# Changing an antibody step by step against an ASCH domain protein

The target was an ASCH domain-containing protein from Pseudonocardiaceae.

Target sequence: MSPKSVGTIMKHRHERVVILKTGLRVHGADAVTIARLSTTRPADTVPCVEARTWYDGYWVRLDQVSTVKATELISAWTGPGKLPPEPLASAIARLEAQPDATG

Starting antibody Fv: VH: QVQLVQSGAEVKKPGASVKVSCKASGYPFTQFNINWMRQAPGQGLEWMGWIDTDDGTTKYADKFQGRVTFTLDTSISTAYMELSRLRSDDTAVYYCARIEPFTDALDYWGQGTLVTVSS VL: DVVMTQSPLSLPVTLGQPASISCRSSQSLVDSNGNNYLHWYLQKPGQSPQLLIYKASKRFSGVPDRFSGSGSGTDFTLKISRVEAEDVGVYYCMQSFQMPPTFGQGTKLEIK

Computed backbone of the complex, before any changes:
Amino acid sequence: MSPKSVGTIMKHRHERVVILKTGLRVHGADAVTIARLSTTRPADTVPCVEARTWYDGYWVRLDQVSTVKATELISAWTGPGKLPPEPLASAIARLEAQPDATG
Amino acid sequence: QVQLVQSGAEVKKPGASVKVSCKASGYPFTQFNINWMRQAPGQGLEWMGWIDTDDGTTKYADKFQGRVTFTLDTSISTAYMELSRLRSDDTAVYYCARIEPFTDALDYWGQGTLVTVSS
Amino acid sequence: DVVMTQSPLSLPVTLGQPASISCRSSQSLVDSNGNNYLHWYLQKPGQSPQLLIYKASKRFSGVPDRFSGSGSGTDFTLKISRVEAEDVGVYYCMQSFQMPPTFGQGTKLEIK
């Protein structure tokens, strides 16, 4: 499967994630930085970015970020989703402002 | 208002092809993938596959692999399903529906397109 | 493929009375976070399916509160607290946890 772009919603180990950064390498393989998507609002102390659909809210968990091989990501059976541009830009900006938050 | 409007009913002979359109409105088209289902007369629902409306990649159910093609024209927010080498047991109502990427629910459906295959 | 089994397949109900429809899956539909990827649809006569309940228990926009969903894992229930004439049609459960997505056989609700 070809690498997907920043903002693409995929699955990693049965959990929904969004790609926040591409163009990385892990043990000689293409890698991406992902953050978990939650359907439950995290506690106020958890760094997160809210994204909303037409009838639900979702949170990009900036405390649950990791860098993984691109081949570890799979599409949902329904195809990959896309995070809207505004929450995506916010998530990237906040990730880059975190001290040493890459995993 | 989210709306999916499909092309009209078709009557085809065995061996022919059919192309059904699904025009979306009321939402950002490339943020929601389009799934295709069919329902034979008096029967239940059967999933045929999806198309990623952002990059055009597809997934086809094994049963339809090699006979079905999904395409897009994103400039008019429209998805297409083409089914070739039609047989009488392809007679069905064909539906498009959008999928919500966090819930994986098919939240809005087109009105359906009856395709009748008879000699 | 995950097999979805509905019961009953035919459900005659007196107007104003409750109705209950069961859906069972051959495999668990719950993820590690407790989300159940089981959805309920109503197909009214001559219409396309419409979403009623998503993720087992959440009502879709515009769906009356007389509809409720419950269950987890492999056993799910749709309830209508007071059946109205407009509720006539075929109810389907659908799983979207495993490839390929699959539907139950349908439950035809009729006013008797």
């Amino acid at each position: 499967m070809s690498p997907k772009s920043v903002g693409t919603i995929m699955k990693h180990r049965h959990e929904r994630v969004v790609i926040l950064k591409t163009g990385l390498r892990v043990h000689g393989a293409d890698a991406v930085t992902i953050a978990r998507l939650s359907t439950t609002r995290p506690a106020d102390t958890v760094p997160c970015v809210e994204a909303r659909t037409w009838y639900d809210g979702y949170w990009v968990r900036l405390d649950q970020v990791s860098t993984v091989k691109a081949t570890e990501l799979i599409s949902a059976w329904t195809g990959p989703g896309k995070l809207p541009p505004e929450p995506l830009a916010s998530a990237i900006a906040r990730l880059e402002a975190q001290p040493d938050a890459t995993g | 208002q989210v709306q999916l409007v499909q092309s009209g009913a078709e009557v085809k002979k065995p061996g022919a092809s059919v192309k059904v359109s699904c025009k979306a409105s009321g939402y950002p088209f490339t943020q929601f993938n389009i799934n295709w289902m069919r329902q034979a007369p008096g029967q239940g629902l059967e999933w045929m596959g999806w198309i990623d409306t952002d990059d055009g990649t597809t997934k086809y159910a094994d049963k339809f692999q090699g006979r079905v093609t999904f395409t897009l024209d994103t400039s008019i927010s429209t998805a297409y399903m083409e089914l070739s080498r039609l047989r009488s047991d392809d007679t069905a109502v064909y539906y498009c529906a959008r999928i919500e990427p966090f819930t994986d629910a098919l939240d809005y459906w087109g009105q359906g397109t009856l395709v009748t295959v008879s000699s | 493929d995950v097999v979805m089994t509905q019961s009953p397949l035919s459900l005659p109900v007196t107007l104003g009375q409750p109705a209950s429809i069961s859906c069972r899956s051959s495999q668990s539909l719950v993820d590690s976070n407790g989300n159940n990827y089981l959805h309920w649809y109503l197909q009214k006569p001559g219409q396309s399916p419409q979403l009623l309940i998503y993720k087992a228990s959440k009502r879709f926009s515009g769906v009356p509160d007389r509809f409720s969903g419950s269950g987890s894992g492999t056993d799910f229930t749709l309830k209508i607290s007071r059946v109205e004439a407009e509720d006539v049609g075929v109810y389907y459960c659908m799983q979207s946890f495993q490839m390929p997505p699959t539907f139950g056989q349908g439950t035809k609700l009729e006013i008797k």

Every structure and every shift in binding described here was computed, and none was measured.

## Step 1: H:R98→L

Under H:R98→L, the antibody's predicted affinity moved upward, and the variant became the reference, the design to build on and compare against. (H: and L: mark the heavy and light chains, target residues have no prefix, and each chain is numbered sequentially.)

The arginine, at the base of CDR-H3, had only grazed W54. Leucine settled against that tryptophan and H:V2 joined it, although L:Y37 lost a hydrogen bond to R16. A compact hydrophobic side chain probably suited the indole ring better than a long, charged one.

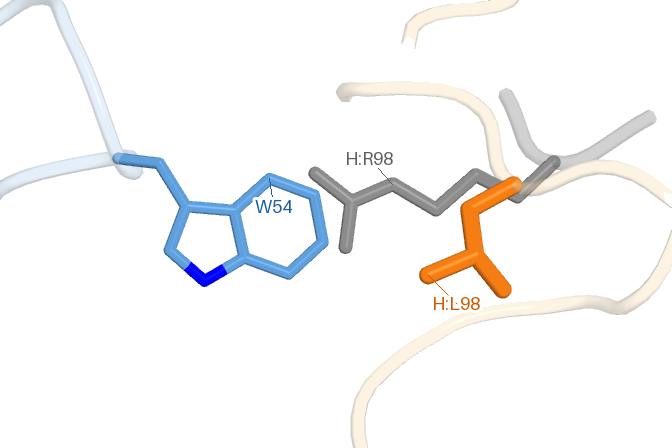
H:R98→L beside W54, with the old side chain in gray, the new one in orange and the target in blue. Dashes in these pictures mark polar contacts in a single prediction; only those that persist from model to model count as bonds in the text.

## Step 2: L:S96→F

The L:S96→F variant, set against the reference, was predicted to be a far weaker binder and was dropped. In CDR-L3, the serine had rested against W77 and hydrogen-bonded to it through its own backbone. Phenylalanine did neither and leaned on T78, while H:D104 also lost touch with W77. The ring seems to have been too bulky for the space around the tryptophan.

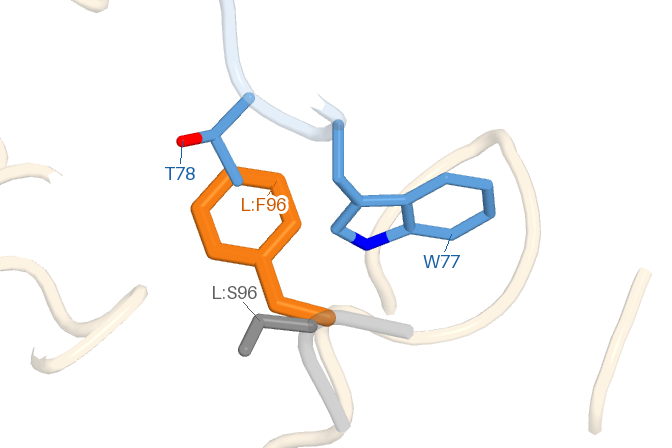
L:S96→F with the target's W77 and T78.

## Step 3: H:T57→D

The computed effect of H:T57→D on binding was an improvement, so it was carried forward. Threonine at this CDR-H2 position had hardly reached K4, whereas aspartate formed a salt bridge with it. Offering the lysine an opposite charge apparently outweighed the loss of a hydrogen bond from the H:P101 backbone to R16.

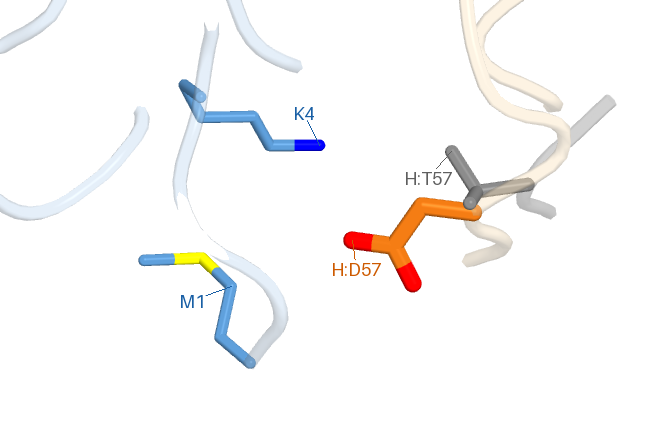
H:T57→D near the target's M1 and K4.

## Step 4: H:I99→F and H:D107→S

Relative to the reference, H:I99→F with H:D107→S made the antibody a poorer predicted binder, and neither was kept. Both sat in CDR-H3. Isoleucine had touched W77 and T78, but phenylalanine retained only T78. The aspartate had lain against W54 and Y55 and hydrogen-bonded to Y55, while the shorter serine found no lasting contact. Either loss could have caused the decline.

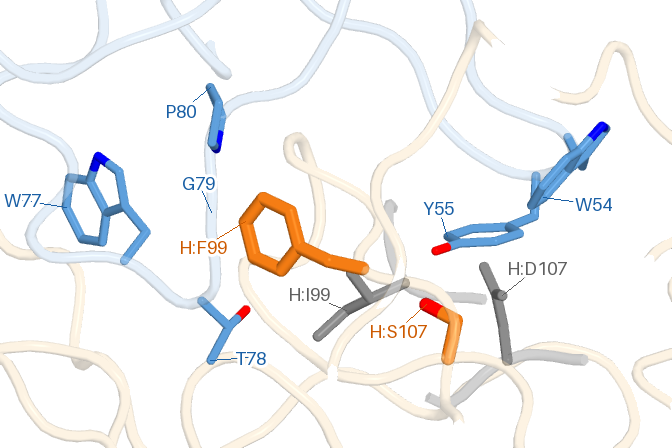
H:I99→F and H:D107→S with the target's W54, Y55 and W77 through P80.

## Step 5: H:D57→T and L:P101→I

When H:D57→T and L:P101→I were applied, binding was expected to persist about unchanged, so the reference stood. Returning to threonine removed the K4 salt bridge. In CDR-L3, isoleucine met W77 as proline had, and the L:F97 backbone gained a hydrogen bond to that residue. Given step 3, the light-chain change may have offset the missing charge, but it was never tested alone.

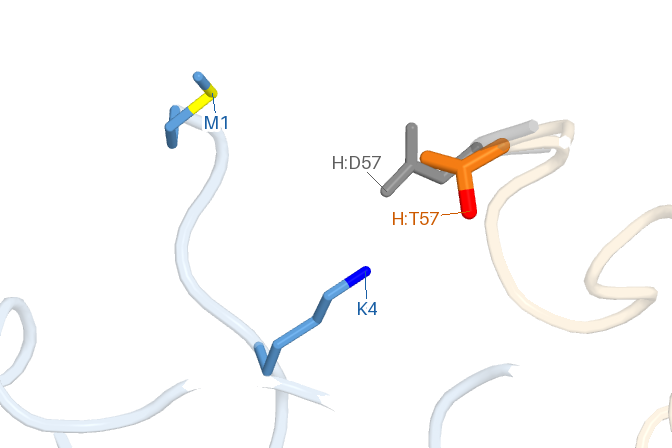
H:D57→T near the target's M1 and K4.

## Step 6: H:Q31→W and H:T103→W

Under H:Q31→W and H:T103→W, modelled affinity fell, and the pair was discarded. In CDR-H1, glutamine had hydrogen-bonded to the K82 backbone. Tryptophan bonded there through its main chain and also reached P84 and P85. In CDR-H3, the other tryptophan moved onto T39, giving up threonine's hydrogen bond and close fit with Y55. That sacrifice may have cost more than the added surface repaid, though the two changes could not be separated.

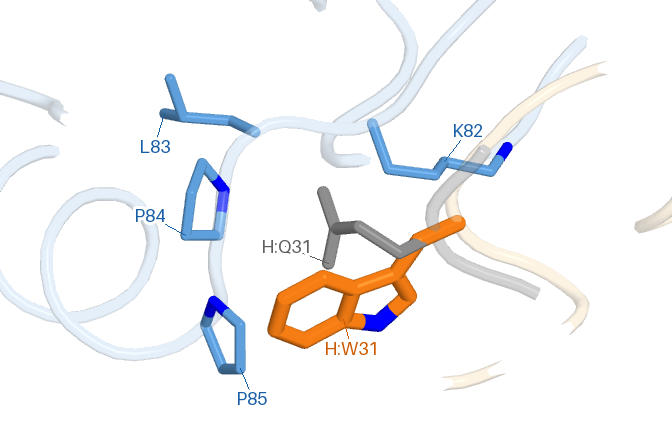
H:Q31→W alongside the target's K82 through P85.

## Step 7: L:F60→W

The L:F60→W variant came out as a roughly equivalent binder in the predictions and was not adopted. Either ring at this CDR-L2 position lay against Y55, and L:Y54 eased away from D56 in the variant. The larger aromatic found no new partner, which may be why it added nothing.

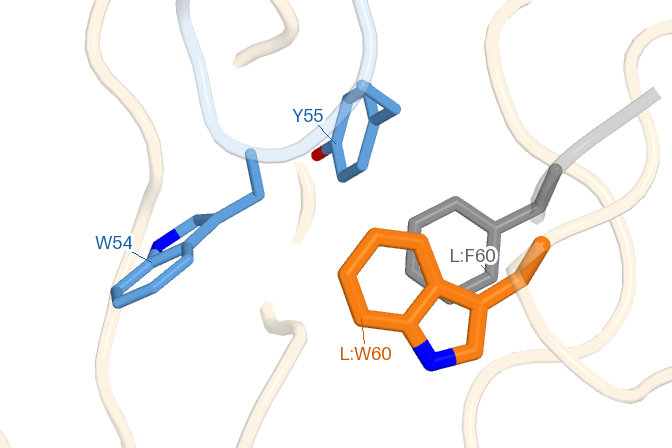
L:F60→W beside the target's W54 and Y55.

## Step 8: H:D57→Y and L:P101→F

The predicted effect of H:D57→Y with L:P101→F was a large reduction in binding, leaving the reference in place. The aspartate had paired with K4 and the proline had nestled against W77. The variant could not be placed reliably on the target, so its contacts offered no explanation. A lost charge and crowding at W77 were plausible causes, but only guesses.

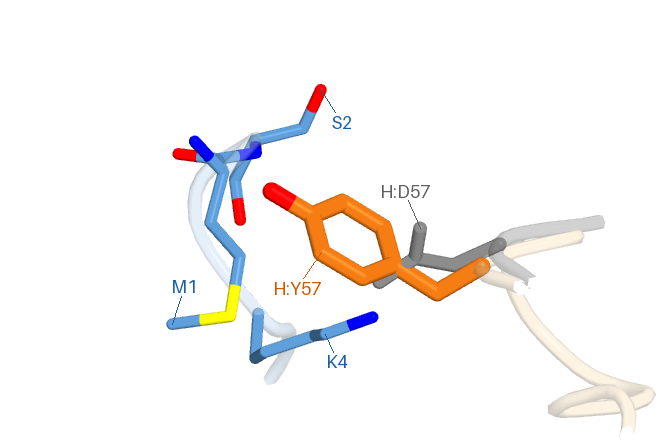
H:D57→Y, overlaid on the earlier design's pose, near the target's M1, S2 and K4.

## Step 9: H:F102→L and L:N33→E

Relative to the reference, H:F102→L and L:N33→E made the antibody a better predicted binder, and both were kept. The asparagine in CDR-L1 had held no stable contact in the reference. Glutamate formed a salt bridge with R36 and hydrogen bonds along S38, T39 and T40, and nearby L:N35 bonded to T39.

In CDR-H3, leucine preserved phenylalanine's contacts with L37, T39 and Y58 while trading R16 for I9. A longer, acidic side chain reaching a basic and hydroxyl-rich patch looked like a natural source of the gain, but the leucine may have contributed too.

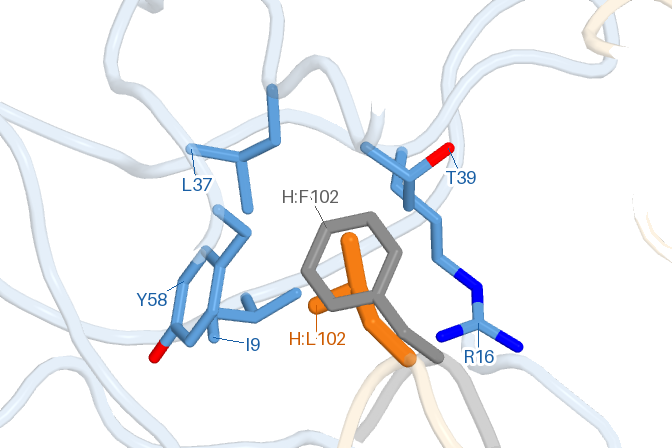
H:F102→L among the target's I9, R16, L37, T39 and Y58.

## Step 10: H:E100→D

When H:E100→D was applied, the hold on the target was predicted to weaken, so glutamate stayed. It had stretched from CDR-H3 across T53, W54 and Y55, hydrogen-bonding to the W54 backbone. Aspartate touched and bonded to T53 alone, and a new salt bridge between L:K55 and D56 did not rescue it. With the charge unchanged, the likely problem was a side chain one carbon too short.

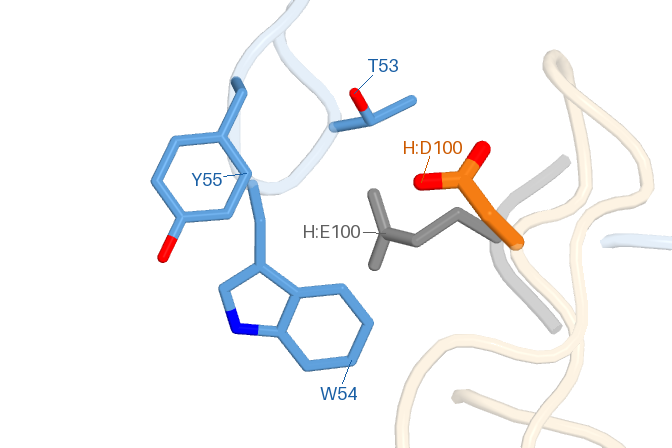
H:E100→D next to the target's T53, W54 and Y55.

## Step 11: H:N33→S and H:I99→V

Under H:N33→S and H:I99→V, computed affinity rose, giving a new reference. In CDR-H1, asparagine had hydrogen-bonded to the backbone at T78 and P80. Serine kept the P80 bond and fitted against G79, while H:N35 took over the bond to T78. In CDR-H3, valine stayed on T78 but let go of W77.

H:Q31 also engaged K82 more closely, although H:D52 lost its salt bridge there. Together, the smaller side chains may have let this target loop sit more snugly against the heavy chain.

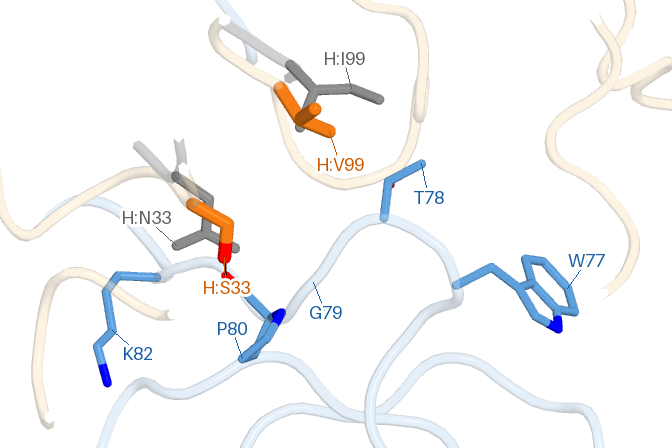
H:N33→S and H:I99→V with the target's W77 through P80 and K82.

## Step 12: L:S32→D

Set against the reference, the L:S32→D variant was predicted to bind about equally well, and serine was retained. This CDR-L1 residue had made no persistent contact. Aspartate landed near E15, another negative charge, and gained no partner. Any repulsion appeared to be mild, perhaps because water screened it.

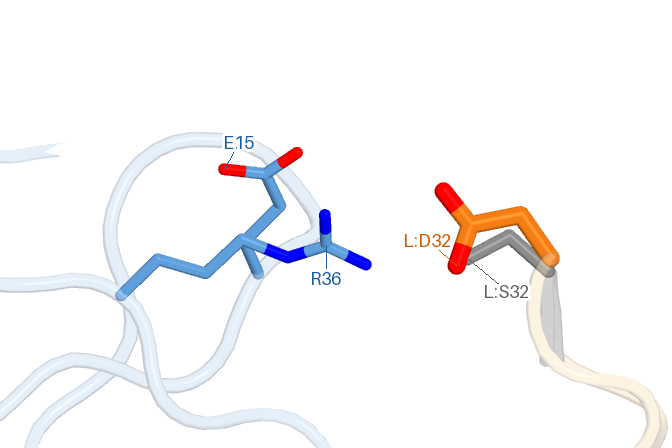
L:S32→D near the target's E15 and R36.

## Step 13: H:Q31→Y and H:V99→L

The modelled effect of H:Q31→Y with H:V99→L was a reduction in binding, so both were set aside. Tyrosine kept the main-chain bond to K82 and reached P85, but lacked glutamine's side-chain bond to the K82 backbone. Leucine touched T78 as valine had. Meanwhile, H:S33 switched its hydrogen bond from P80 to T78, and H:E100 came away from W54. Extra bulk at either position may have unsettled the fit.

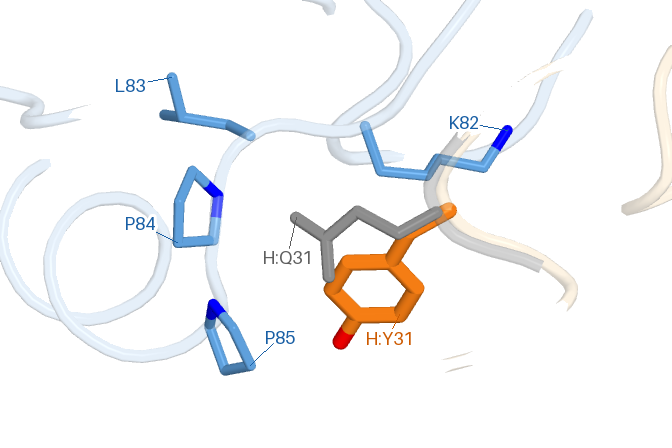
H:Q31→Y alongside the target's K82 through P85.

## Step 14: L:F60→L and L:M99→D

Compared with the reference, L:F60→L and L:M99→D yielded a better predicted binder, which took its place. Leucine still met Y55, and aspartate in CDR-L3 still met W77. Elsewhere, H:T103 and H:D107 gained contact with Y55, and H:D107 moved against W54 as H:V2, H:Y27 and H:L98 left it. This reshuffling did not clearly explain the gain or show which change produced it.

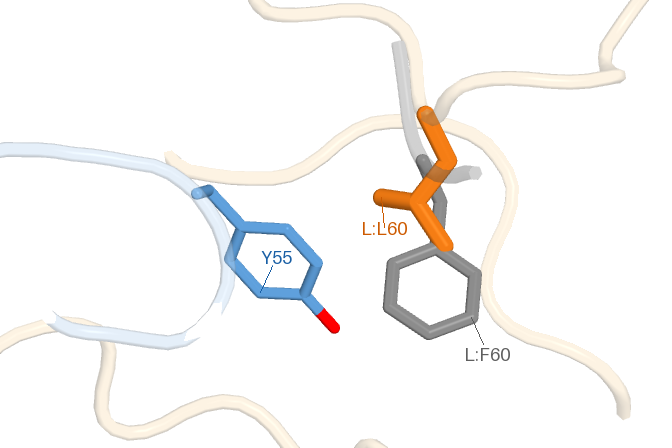
L:F60→L beside the target's Y55.

## Step 15: H:P101→V and L:L60→F

With H:P101→V and L:L60→F applied, binding was expected to weaken, and the reference held. The CDR-H3 proline had touched I9 and G81. Valine kept I9, lost G81 and added a backbone hydrogen bond to R16. The restored phenylalanine stayed on Y55, but H:D107 no longer lay against W54 and Y55, partly undoing the previous rearrangement. A more flexible loop, the returning ring or both may have been responsible.

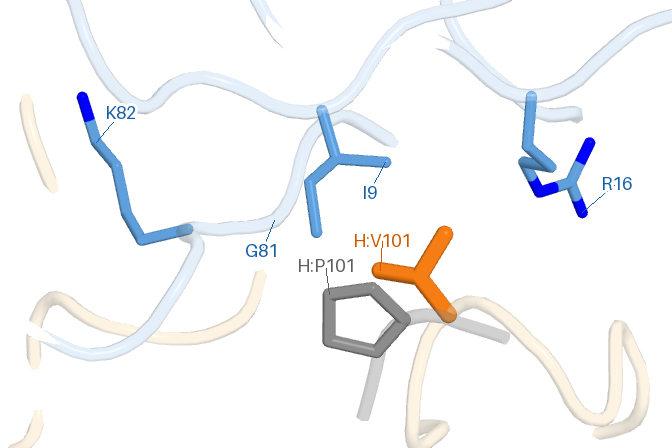
H:P101→V among the target's I9, R16, G81 and K82.

## Step 16: L:L60→T

Under L:L60→T, predicted affinity hardly moved, and leucine remained. Threonine maintained the contact with Y55, and H:L102 picked up I9. Even a small polar side chain served here, suggesting that the position had no need for aromatic stacking.

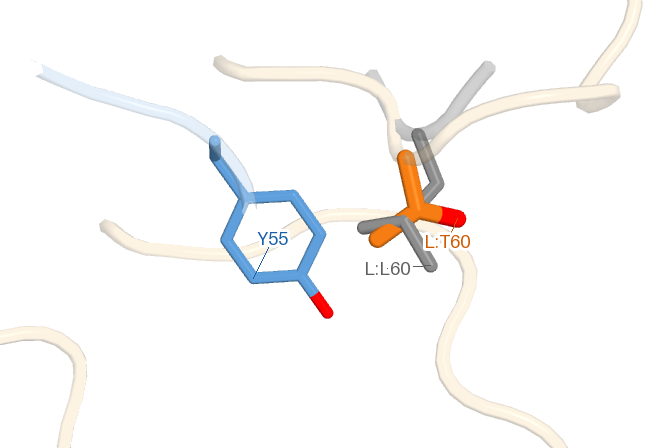
L:L60→T beside the target's Y55.

## The resulting design

The best design came from step 14. It carried H:N33→S, H:T57→D, H:R98→L, H:I99→V, H:F102→L, L:N33→E, L:F60→L and L:M99→D. It was predicted to bind far better than the starting antibody, and its interface was modelled with confidence.

Final sequence: VH: QVQLVQSGAEVKKPGASVKVSCKASGYPFTQFSINWMRQAPGQGLEWMGWIDTDDGDTKYADKFQGRVTFTLDTSISTAYMELSRLRSDDTAVYYCALVEPLTDALDYWGQGTLVTVSS VL: DVVMTQSPLSLPVTLGQPASISCRSSQSLVDSEGNNYLHWYLQKPGQSPQLLIYKASKRLSGVPDRFSGSGSGTDFTLKISRVEAEDVGVYYCMQSFQDPPTFGQGTKLEIK

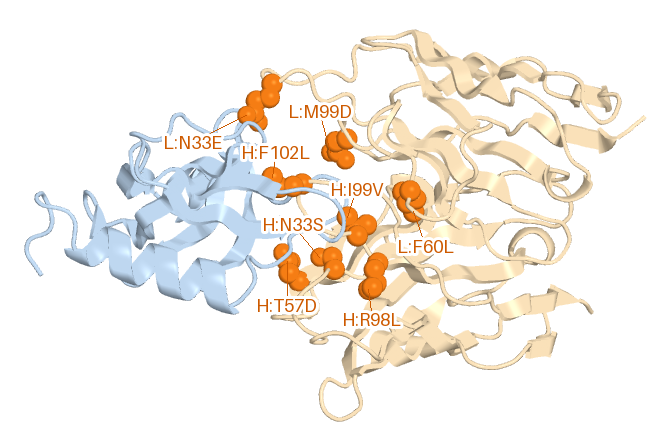
The whole final complex, with the target in pale blue, the antibody in pale orange and the side chains that differ from the start as orange spheres.

## What this target wants from a binder

The predictions favored acidic side chains facing the target's basic ones. H:D52, H:D55 and H:D57 gathered around K4, H:D54 paired with K82, H:D104 with R16, and L:E33 with R36 and the polar stretch after it. Placement mattered, since an aspartate beside E15 brought nothing.

Along the loop from W77 to K82, they favored compact residues and hydrogen bonds to the target's backbone. H:Q31, H:S33, H:N35 and H:W50 supplied those bonds, while H:V99, H:P101 and L:P101 fitted closely against the loop. At W54 and Y55, they preferred the reach of glutamate at H:100, with H:F32, H:T103, H:D107 and H:Y108 around the rings. Leucine beat arginine at H:98, though its W54 contact did not last, and L:60 tolerated varied side chains. A hydrophobic residue at H:102 covered L37 and Y58.

The main thing to avoid was added bulk. No variant that introduced an aromatic ring improved predicted binding, although most carried a second change. Both of the largest predicted losses included a new phenylalanine in CDR-L3, at a position that had touched W77.